Biochemist: Which surface of the tail assembly protein does this antibody Fv cover? Here are the sequences.

Target: MIVTVQHLHTVPTWTTRQGYCHGRAREFFRRHGLDWMAFLQNGIEADLLIATGDALALKLVEHARQEVADGR

Starting design: VH: QVQLVQSGAEVKKPGASVKVSCKASGYTFTSDVINWVRQAPRQGLEWMGMILPSPNLTRYAQKFKDRVTMTRDTSTSTVYMELSSLRSEDTAVYYCARRWSSIYYIRIDYWGQGTLVTVSS VL: DIVMTQTPLSLSVTPGQPASISCRSSESLLDELGKNRLYWYLHKPGQPPQLLIYLASNRFSGVPDRFSGSGSGTDFTLKISRVEAEDVGVYYCMQLLEMPYTFGGGTKVEIK

Here is the predicted structure of the unmutated complex.
Amino acid sequence: MIVTVQHLHTVPTWTTRQGYCHGRAREFFRRHGLDWMAFLQNGIEADLLIATGDALALKLVEHARQEVADGR
Amino acid sequence: QVQLVQSGAEVKKPGASVKVSCKASGYTFTSDVINWVRQAPRQGLEWMGMILPSPNLTRYAQKFKDRVTMTRDTSTSTVYMELSSLRSEDTAVYYCARRWSSIYYIRIDYWGQGTLVTVSS
Amino acid sequence: DIVMTQTPLSLSVTPGQPASISCRSSESLLDELGKNRLYWYLHKPGQPPQLLIYLASNRFSGVPDRFSGSGSGTDFTLKISRVEAEDVGVYYCMQLLEMPYTFGGGTKVEIK
């Protein structure tokens, strides 16, 4: 399953706002040696995000699975 | 059944390098992280870093970042940890350990048998 | 780095008696999914560490039910309801919330 930038923009947070901020997400990608520009263009495999073990990445994968199941 | 088998004990002089291997079986090699953890004599456990074999993602503890390299060979399901510029304080047992992850569960569950590296002049 | 502090440093226990080990972290180990990223290991001489408890309270496969973990946030406890001779070794807590992953200093359990 591919996790996309649209999934990043729509993930629920602890606030009423949706989405993870690009600055924080870019920093996450940098910390884990993940290619931010490739993600923006093509998305990223969910299993790679799961392998980071990062809880926010896991929350994004959970959201993306729900979105894909709903046809988005 | 998950199994991690490490290379044998090594004796090295200060300033040398050591490369320890860890051969994995019983699970999909490319889907789980391999961590490296060491224990010096009469000391606790110390995490050194990790590798995810595909797409070759590595993270190193800052303490080791300039001296450690983790690699893999997917054709043999083997990871390697190389530590350079060895010092006497690098004398330790070095373990590889699998981290299994899903959305809800994460754990380091299976460990290799350990590799004693002795650094002495 | 998250500092993990274990107490006591050692225990000498009569067989069949309970034992309790405390682990405290310098930061909350509760993740965004509500899981406490805290783990307990037993390290016996001549063997690799063995996972006992994952995510604070889940027993790993094959671990006897005399082992239990509890706690949340920064304070965690491993309990052994009846210590047996095979339980001798050094117990470590460990956090997987953030890298570098860090271990407690260990608690040596011995039989009287």

Structural biologist: A largely helical patch, mainly from Leu48 to Arg65, with an edge around His32. Nothing here is measured at the bench: structures and outcomes are both computed predictions. Binder residues carry HC for heavy chain or LC for light chain, and unlabelled residues are the target's. Numbering runs sequentially along each chain.

Biochemist: Take LC Leu33→Pro + LC Arg37→Tyr. The leucine rests against Leu58 and Lys59, and the arginine hydrogen-bonds to the Gly53 backbone. Is this candidate a worse binder than the start?

Structural biologist: Yes, it's predicted to bind far worse, with no reliable pose. Proline may distort the loop, or tyrosine may forfeit the backbone bond. The start remains the incumbent.

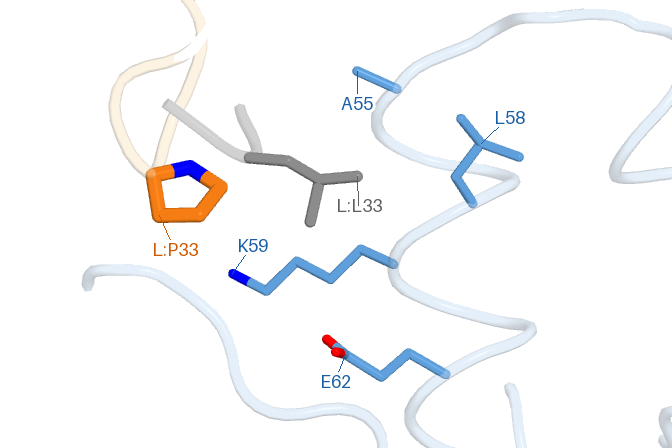
LC Leu33→Pro overlaid on the earlier pose near Leu58 and Lys59, with the old side chain gray, the new one orange and target residues blue. Here and below, any dashes link polar atoms that lie close in one sampled model; a bond that most other predictions lack is treated as absent in the text.

Biochemist: Assume HC Ser54→Lys + HC Ser101→Met. The first serine has no consistent contact, and the second touches Ile50. Is binding predicted to drop?

Structural biologist: No, it's predicted to rise, and both swaps enter the incumbent. The lysine finds no stable partner, but methionine spans Asp47, Ile50 and Ala51. HC Val33 and HC Arg99 now pack against Ala51, and that arginine also bonds to the Ile50 backbone, while HC Ile103 leaves Arg65. Methionine's longer, nonpolar chain plausibly helps, though neither swap is tested alone.

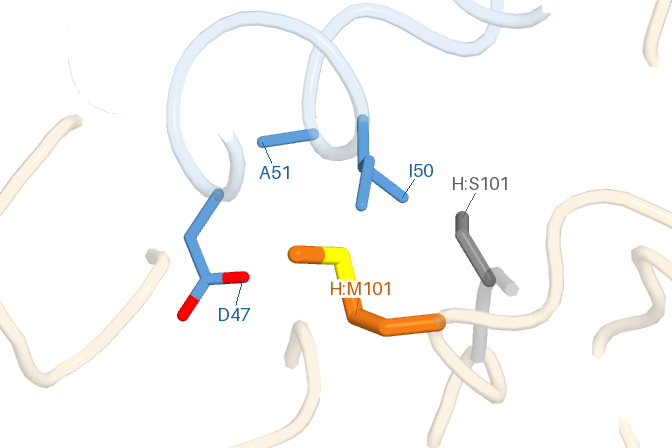
HC Ser101→Met beside Asp47, Ile50 and Ala51.

Biochemist: So HC Arg99 bonds to the backbone of both Ile50 and Ala51. What happens with HC Arg99→Gly?

Structural biologist: Predicted binding decreases sharply, and no dependable complex emerges. Glycine has no side chain to donate those hydrogen bonds, and it may also loosen the loop.

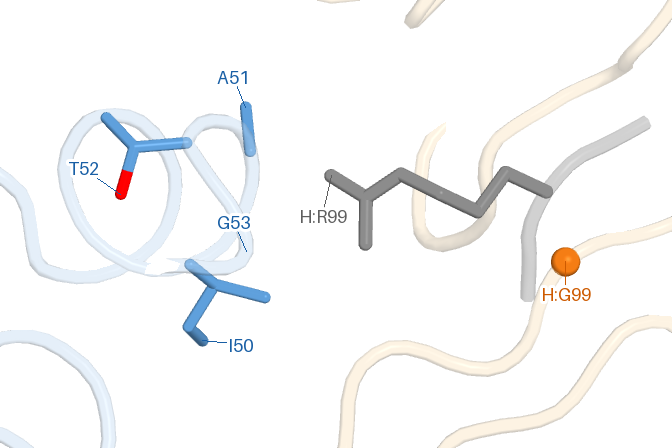
HC Arg99→Gly with Ile50, Ala51, Thr52 and Gly53.

Biochemist: LC Tyr101 only grazes Thr52. Is it fair to say LC Tyr101→Ser outperforms the incumbent?

Structural biologist: No, it's predicted to underperform badly, and its placement is uncertain. So faint a contact doesn't explain that. Perhaps the ring supports the neighbouring binding loops.

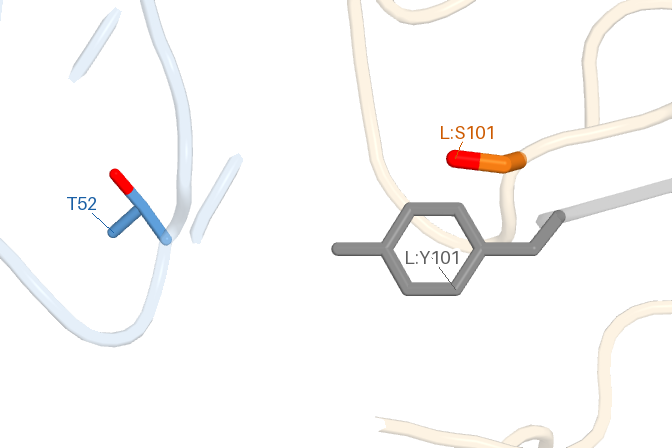
LC Tyr101→Ser near Thr52.

Biochemist: HC Ile103 lies against Leu58 and Glu62, and LC Glu32 against Ala55 and Leu56. Does HC Ile103→Trp + LC Glu32→Trp beat the incumbent?

Structural biologist: No, computed binding is much weaker, with no convincing pose. Either bulky ring could crowd the helix these residues face.

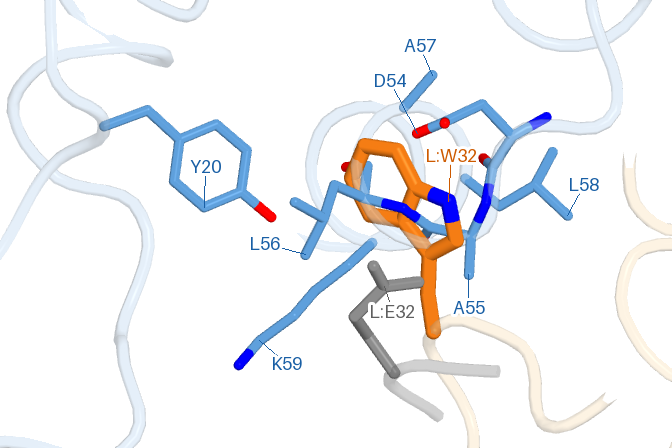
LC Glu32→Trp overlaid on the earlier pose, near Asp54, Ala55 and Leu56.

Biochemist: Would HC Leu57→Phe + LC Asp31→Ser make binding worse or better? In the incumbent, the leucine touches Leu48 and the aspartate Ala55.

Structural biologist: Neither, by prediction, so the incumbent stays. Phenylalanine reaches His32, Leu34, Leu48, Ala51 and Thr52, and LC Met99 picks up Thr52, but serine only brushes Ala55. A gain at one site may offset a loss at the other.

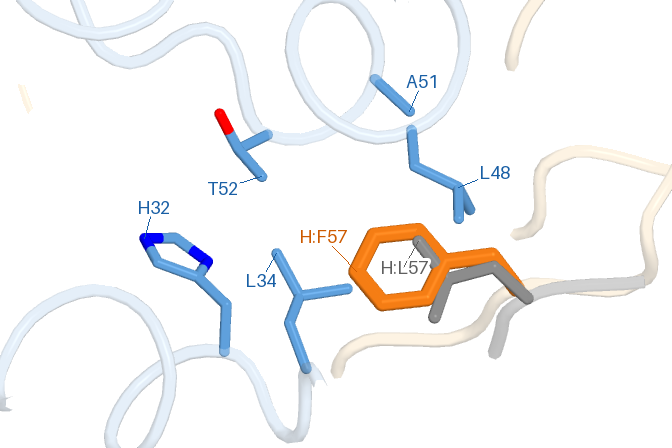
HC Leu57→Phe among His32, Leu34, Leu48, Ala51 and Thr52.

Biochemist: HC Pro55 sits on Leu48, while HC Arg59 lies against His32 and hydrogen-bonds to it and to the Arg31 backbone. Is binding worse after HC Pro55→His + HC Arg59→Tyr?

Structural biologist: No, it's predicted to be better, and both swaps carry forward. Histidine contacts Glu45 as well as Leu48. Tyrosine gives up Arg31 but rests on His32 and bonds to its backbone. HC Lys54 also gains a salt bridge to Asp47, possibly because removing proline lets the loop adjust, although the credit can't be divided.

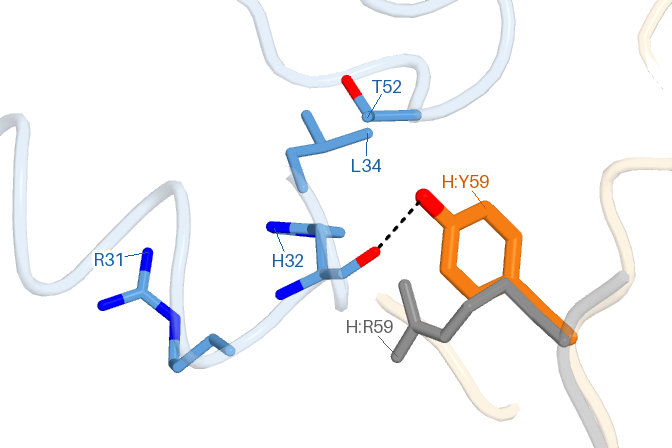
HC Arg59→Tyr with Arg31, His32, Leu34 and Thr52.

Biochemist: Suppose HC Lys54→Arg + HC Met101→Phe, replacing that bridging lysine and the methionine over Asp47, Ile50 and Ala51. Is binding expected to drop?

Structural biologist: Yes, it's expected to drop steeply, leaving no trustworthy pose. Arginine keeps the charge but changes its geometry, and a rigid ring may not fit where methionine bends. Either could be responsible.

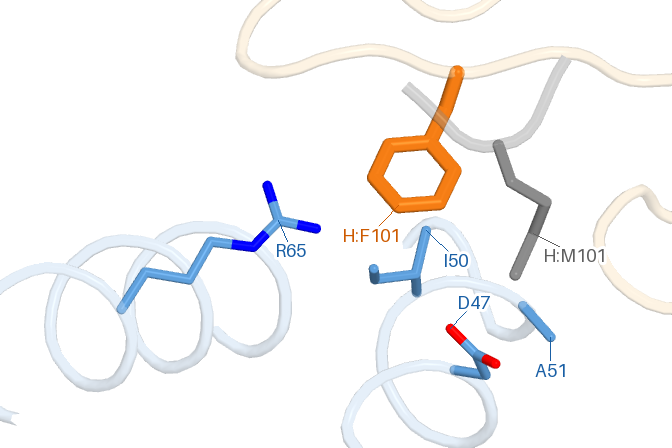
HC Met101→Phe overlaid on the earlier pose, near Asp47, Ile50, Ala51 and Arg65.

Biochemist: What does LC Asp31→Trp do, given that the aspartate rests on Ala55?

Structural biologist: Modelled binding decreases greatly. Tryptophan touches Ala55 and Leu58, and HC Lys54 gains a bridge to Glu45. However, LC Glu32 loses Leu56, LC Leu33 loses Lys59, and HC Tyr104 stops packing against Glu62. The large ring seems to displace other residues from the helix.

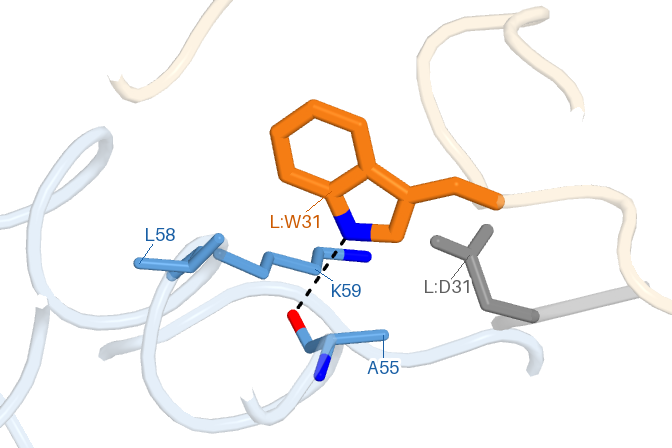
LC Asp31→Trp beside Ala55, Leu58 and Lys59.

Biochemist: HC Ile103 now nestles among Ile50, Leu58 and Glu62. Can we say HC Ile103→Arg outperforms the incumbent?

Structural biologist: No, it falls far short in the prediction and has no well-defined pose. Although Glu62 offers an opposite charge, Ile50 and Leu58 probably favor a compact, nonpolar partner.

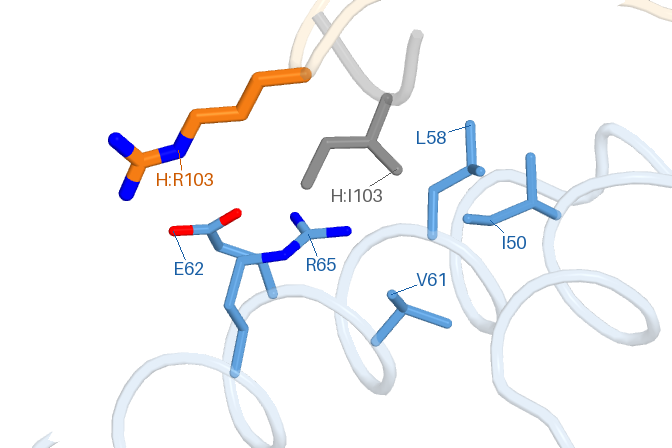
HC Ile103→Arg among Ile50, Leu58, Val61, Glu62 and Arg65.

Biochemist: HC Leu57 still touches Leu48. Does the HC Leu57→Tyr candidate outperform the incumbent?

Structural biologist: Yes, it's predicted to bind better, and it becomes the incumbent. The ring covers Leu34, Leu48 and Ala51, and the residue takes over the His32 backbone bond from HC Tyr59. An aromatic ring with a polar tip seems to suit this spot. Phenylalanine lacks that tip, but its accompanying swap prevents a clean comparison.

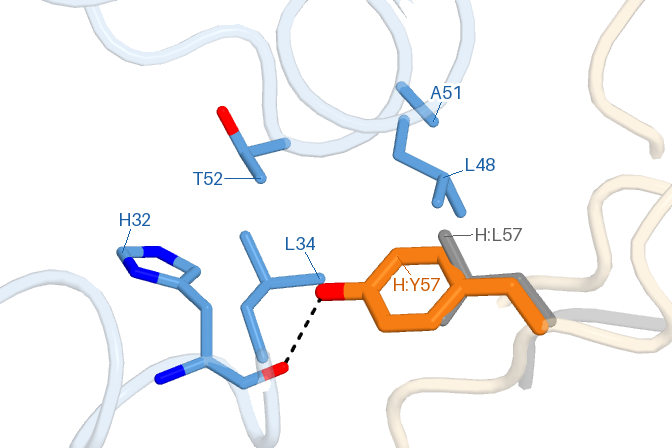
HC Leu57→Tyr with His32, Leu34, Leu48, Ala51 and Thr52.

Biochemist: Would HC Ile103→Thr + LC Arg37→Val help or hurt? The isoleucine contacts Ile50, Leu58 and Glu62, and the arginine holds the Gly53 backbone.

Structural biologist: It hurts predicted binding severely. Threonine keeps those neighbours, adds Val61 and hydrogen-bonds to Glu62, while HC His55 gains a bond to Asp47. But valine makes no lasting contact, and HC Tyr104 loses its Glu62 bond. The new polar contacts apparently don't repay the lost bonds and reduced nonpolar surface.

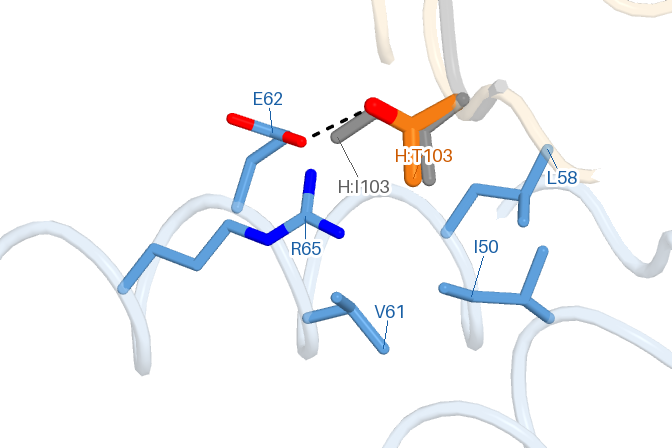
HC Ile103→Thr beside Ile50, Leu58, Val61 and Glu62.

Biochemist: HC Met101→Trp + LC Arg37→His replaces the residue covering Asp47, Ile50 and Ala51, and again the partner of Gly53. Is this a worse binder?

Structural biologist: Yes, far worse as modelled. Tryptophan lies on Ile50, Leu58 and Arg65, and histidine has no steady partner. HC Met50 gains Ala51, but HC Ile103 loses Ile50 and Leu58, and the HC Tyr104 bond to Glu62 disappears. Tryptophan may be taking the isoleucine's place, while histidine is probably too short to reach Gly53.

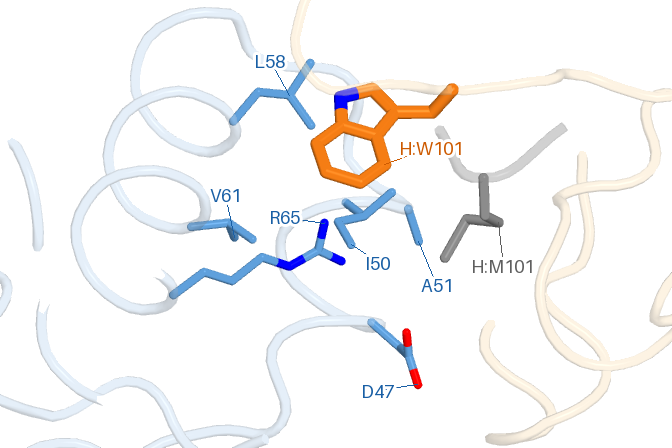
HC Met101→Trp with Asp47, Ile50, Ala51, Leu58 and Arg65.

Biochemist: Assume HC Val33→Thr + HC Leu52→Glu. Both old residues touch Ala51, and the leucine also meets Asp47. Does predicted binding drop?

Structural biologist: Yes, it's predicted to drop a long way. Both replacements still touch Ala51, joined by HC Met50, but glutamate makes no contact with Asp47. Like charges may repel there, and burying polar groups around an alanine is probably costly.

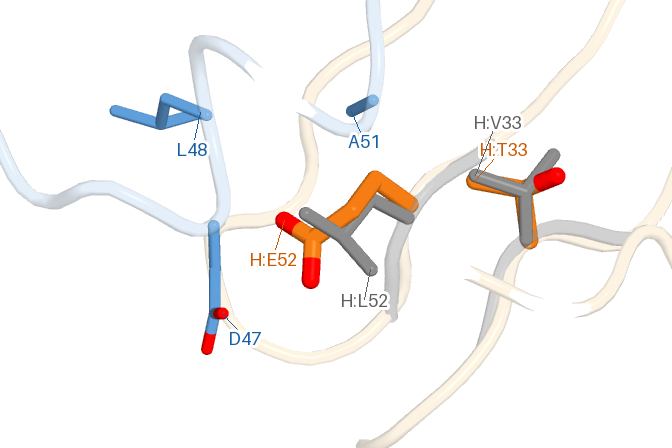
HC Val33→Thr + HC Leu52→Glu near Asp47, Leu48 and Ala51.

Biochemist: What happens with HC Arg99→Thr + LC Arg37→Lys? The first arginine bonds to the backbone at Ile50 and Ala51, the second at Gly53.

Structural biologist: Computed binding decreases. Lysine preserves the Gly53 bond, but threonine has no regular contact. HC Leu52 shifts from Asp47 to Leu48, HC Met101 also leaves Asp47, and HC His55 bonds to it. The missing backbone bonds are a likely cost, consistent with the glycine swap, though lysine may contribute.

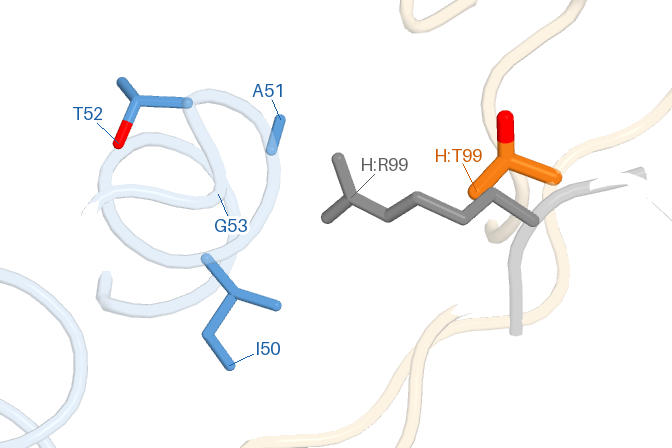
HC Arg99→Thr beside Ile50, Ala51, Thr52 and Gly53.

Biochemist: Which candidate ranks highest overall?

Structural biologist: The one carrying HC Ser54→Lys + HC Pro55→His + HC Leu57→Tyr + HC Arg59→Tyr + HC Ser101→Met. It's predicted to bind far better than the start, with a confidently modelled interface.

Its sequence: VH: QVQLVQSGAEVKKPGASVKVSCKASGYTFTSDVINWVRQAPRQGLEWMGMILPKHNYTYYAQKFKDRVTMTRDTSTSTVYMELSSLRSEDTAVYYCARRWMSIYYIRIDYWGQGTLVTVSS VL: DIVMTQTPLSLSVTPGQPASISCRSSESLLDELGKNRLYWYLHKPGQPPQLLIYLASNRFSGVPDRFSGSGSGTDFTLKISRVEAEDVGVYYCMQLLEMPYTFGGGTKVEIK

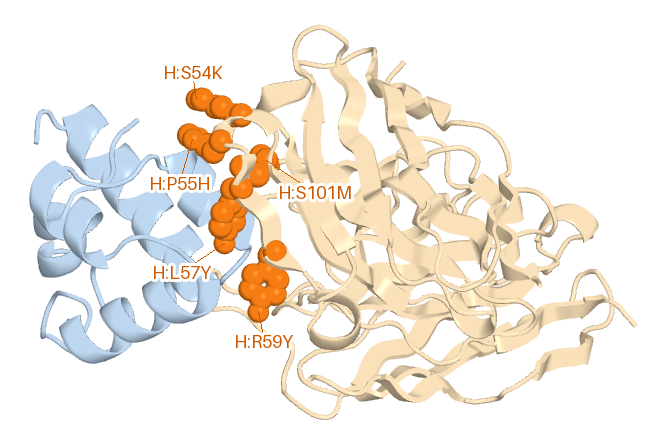
The whole final complex, with the target pale blue, the binder pale orange and side chains that differ from the start as orange spheres.

Biochemist: So what does this target want from a binder?

Structural biologist: The predictions favor long hydrogen-bond donors, HC Arg99 and LC Arg37, reaching the backbone from Ile50 to Gly53. Around Ile50, Ala51 and Leu58, they favor moderately sized nonpolar side chains: HC Val33, HC Leu52, HC Met101, HC Ile103 and LC Leu33. At the edges, they favor HC Tyr57 and HC Tyr59 near His32, HC Lys54 and HC His55 facing acidic Asp47 and Glu45, and HC Tyr104 bonding to Glu62. Many of these preferences rest on paired swaps or contacts alone, so they are tentative.

Keep LC Tyr101 despite its slight contact. Avoid shortening the backbone-binding arginines, putting charge at HC 103 or probably HC 52, and placing large rings at LC 31 or probably HC 101.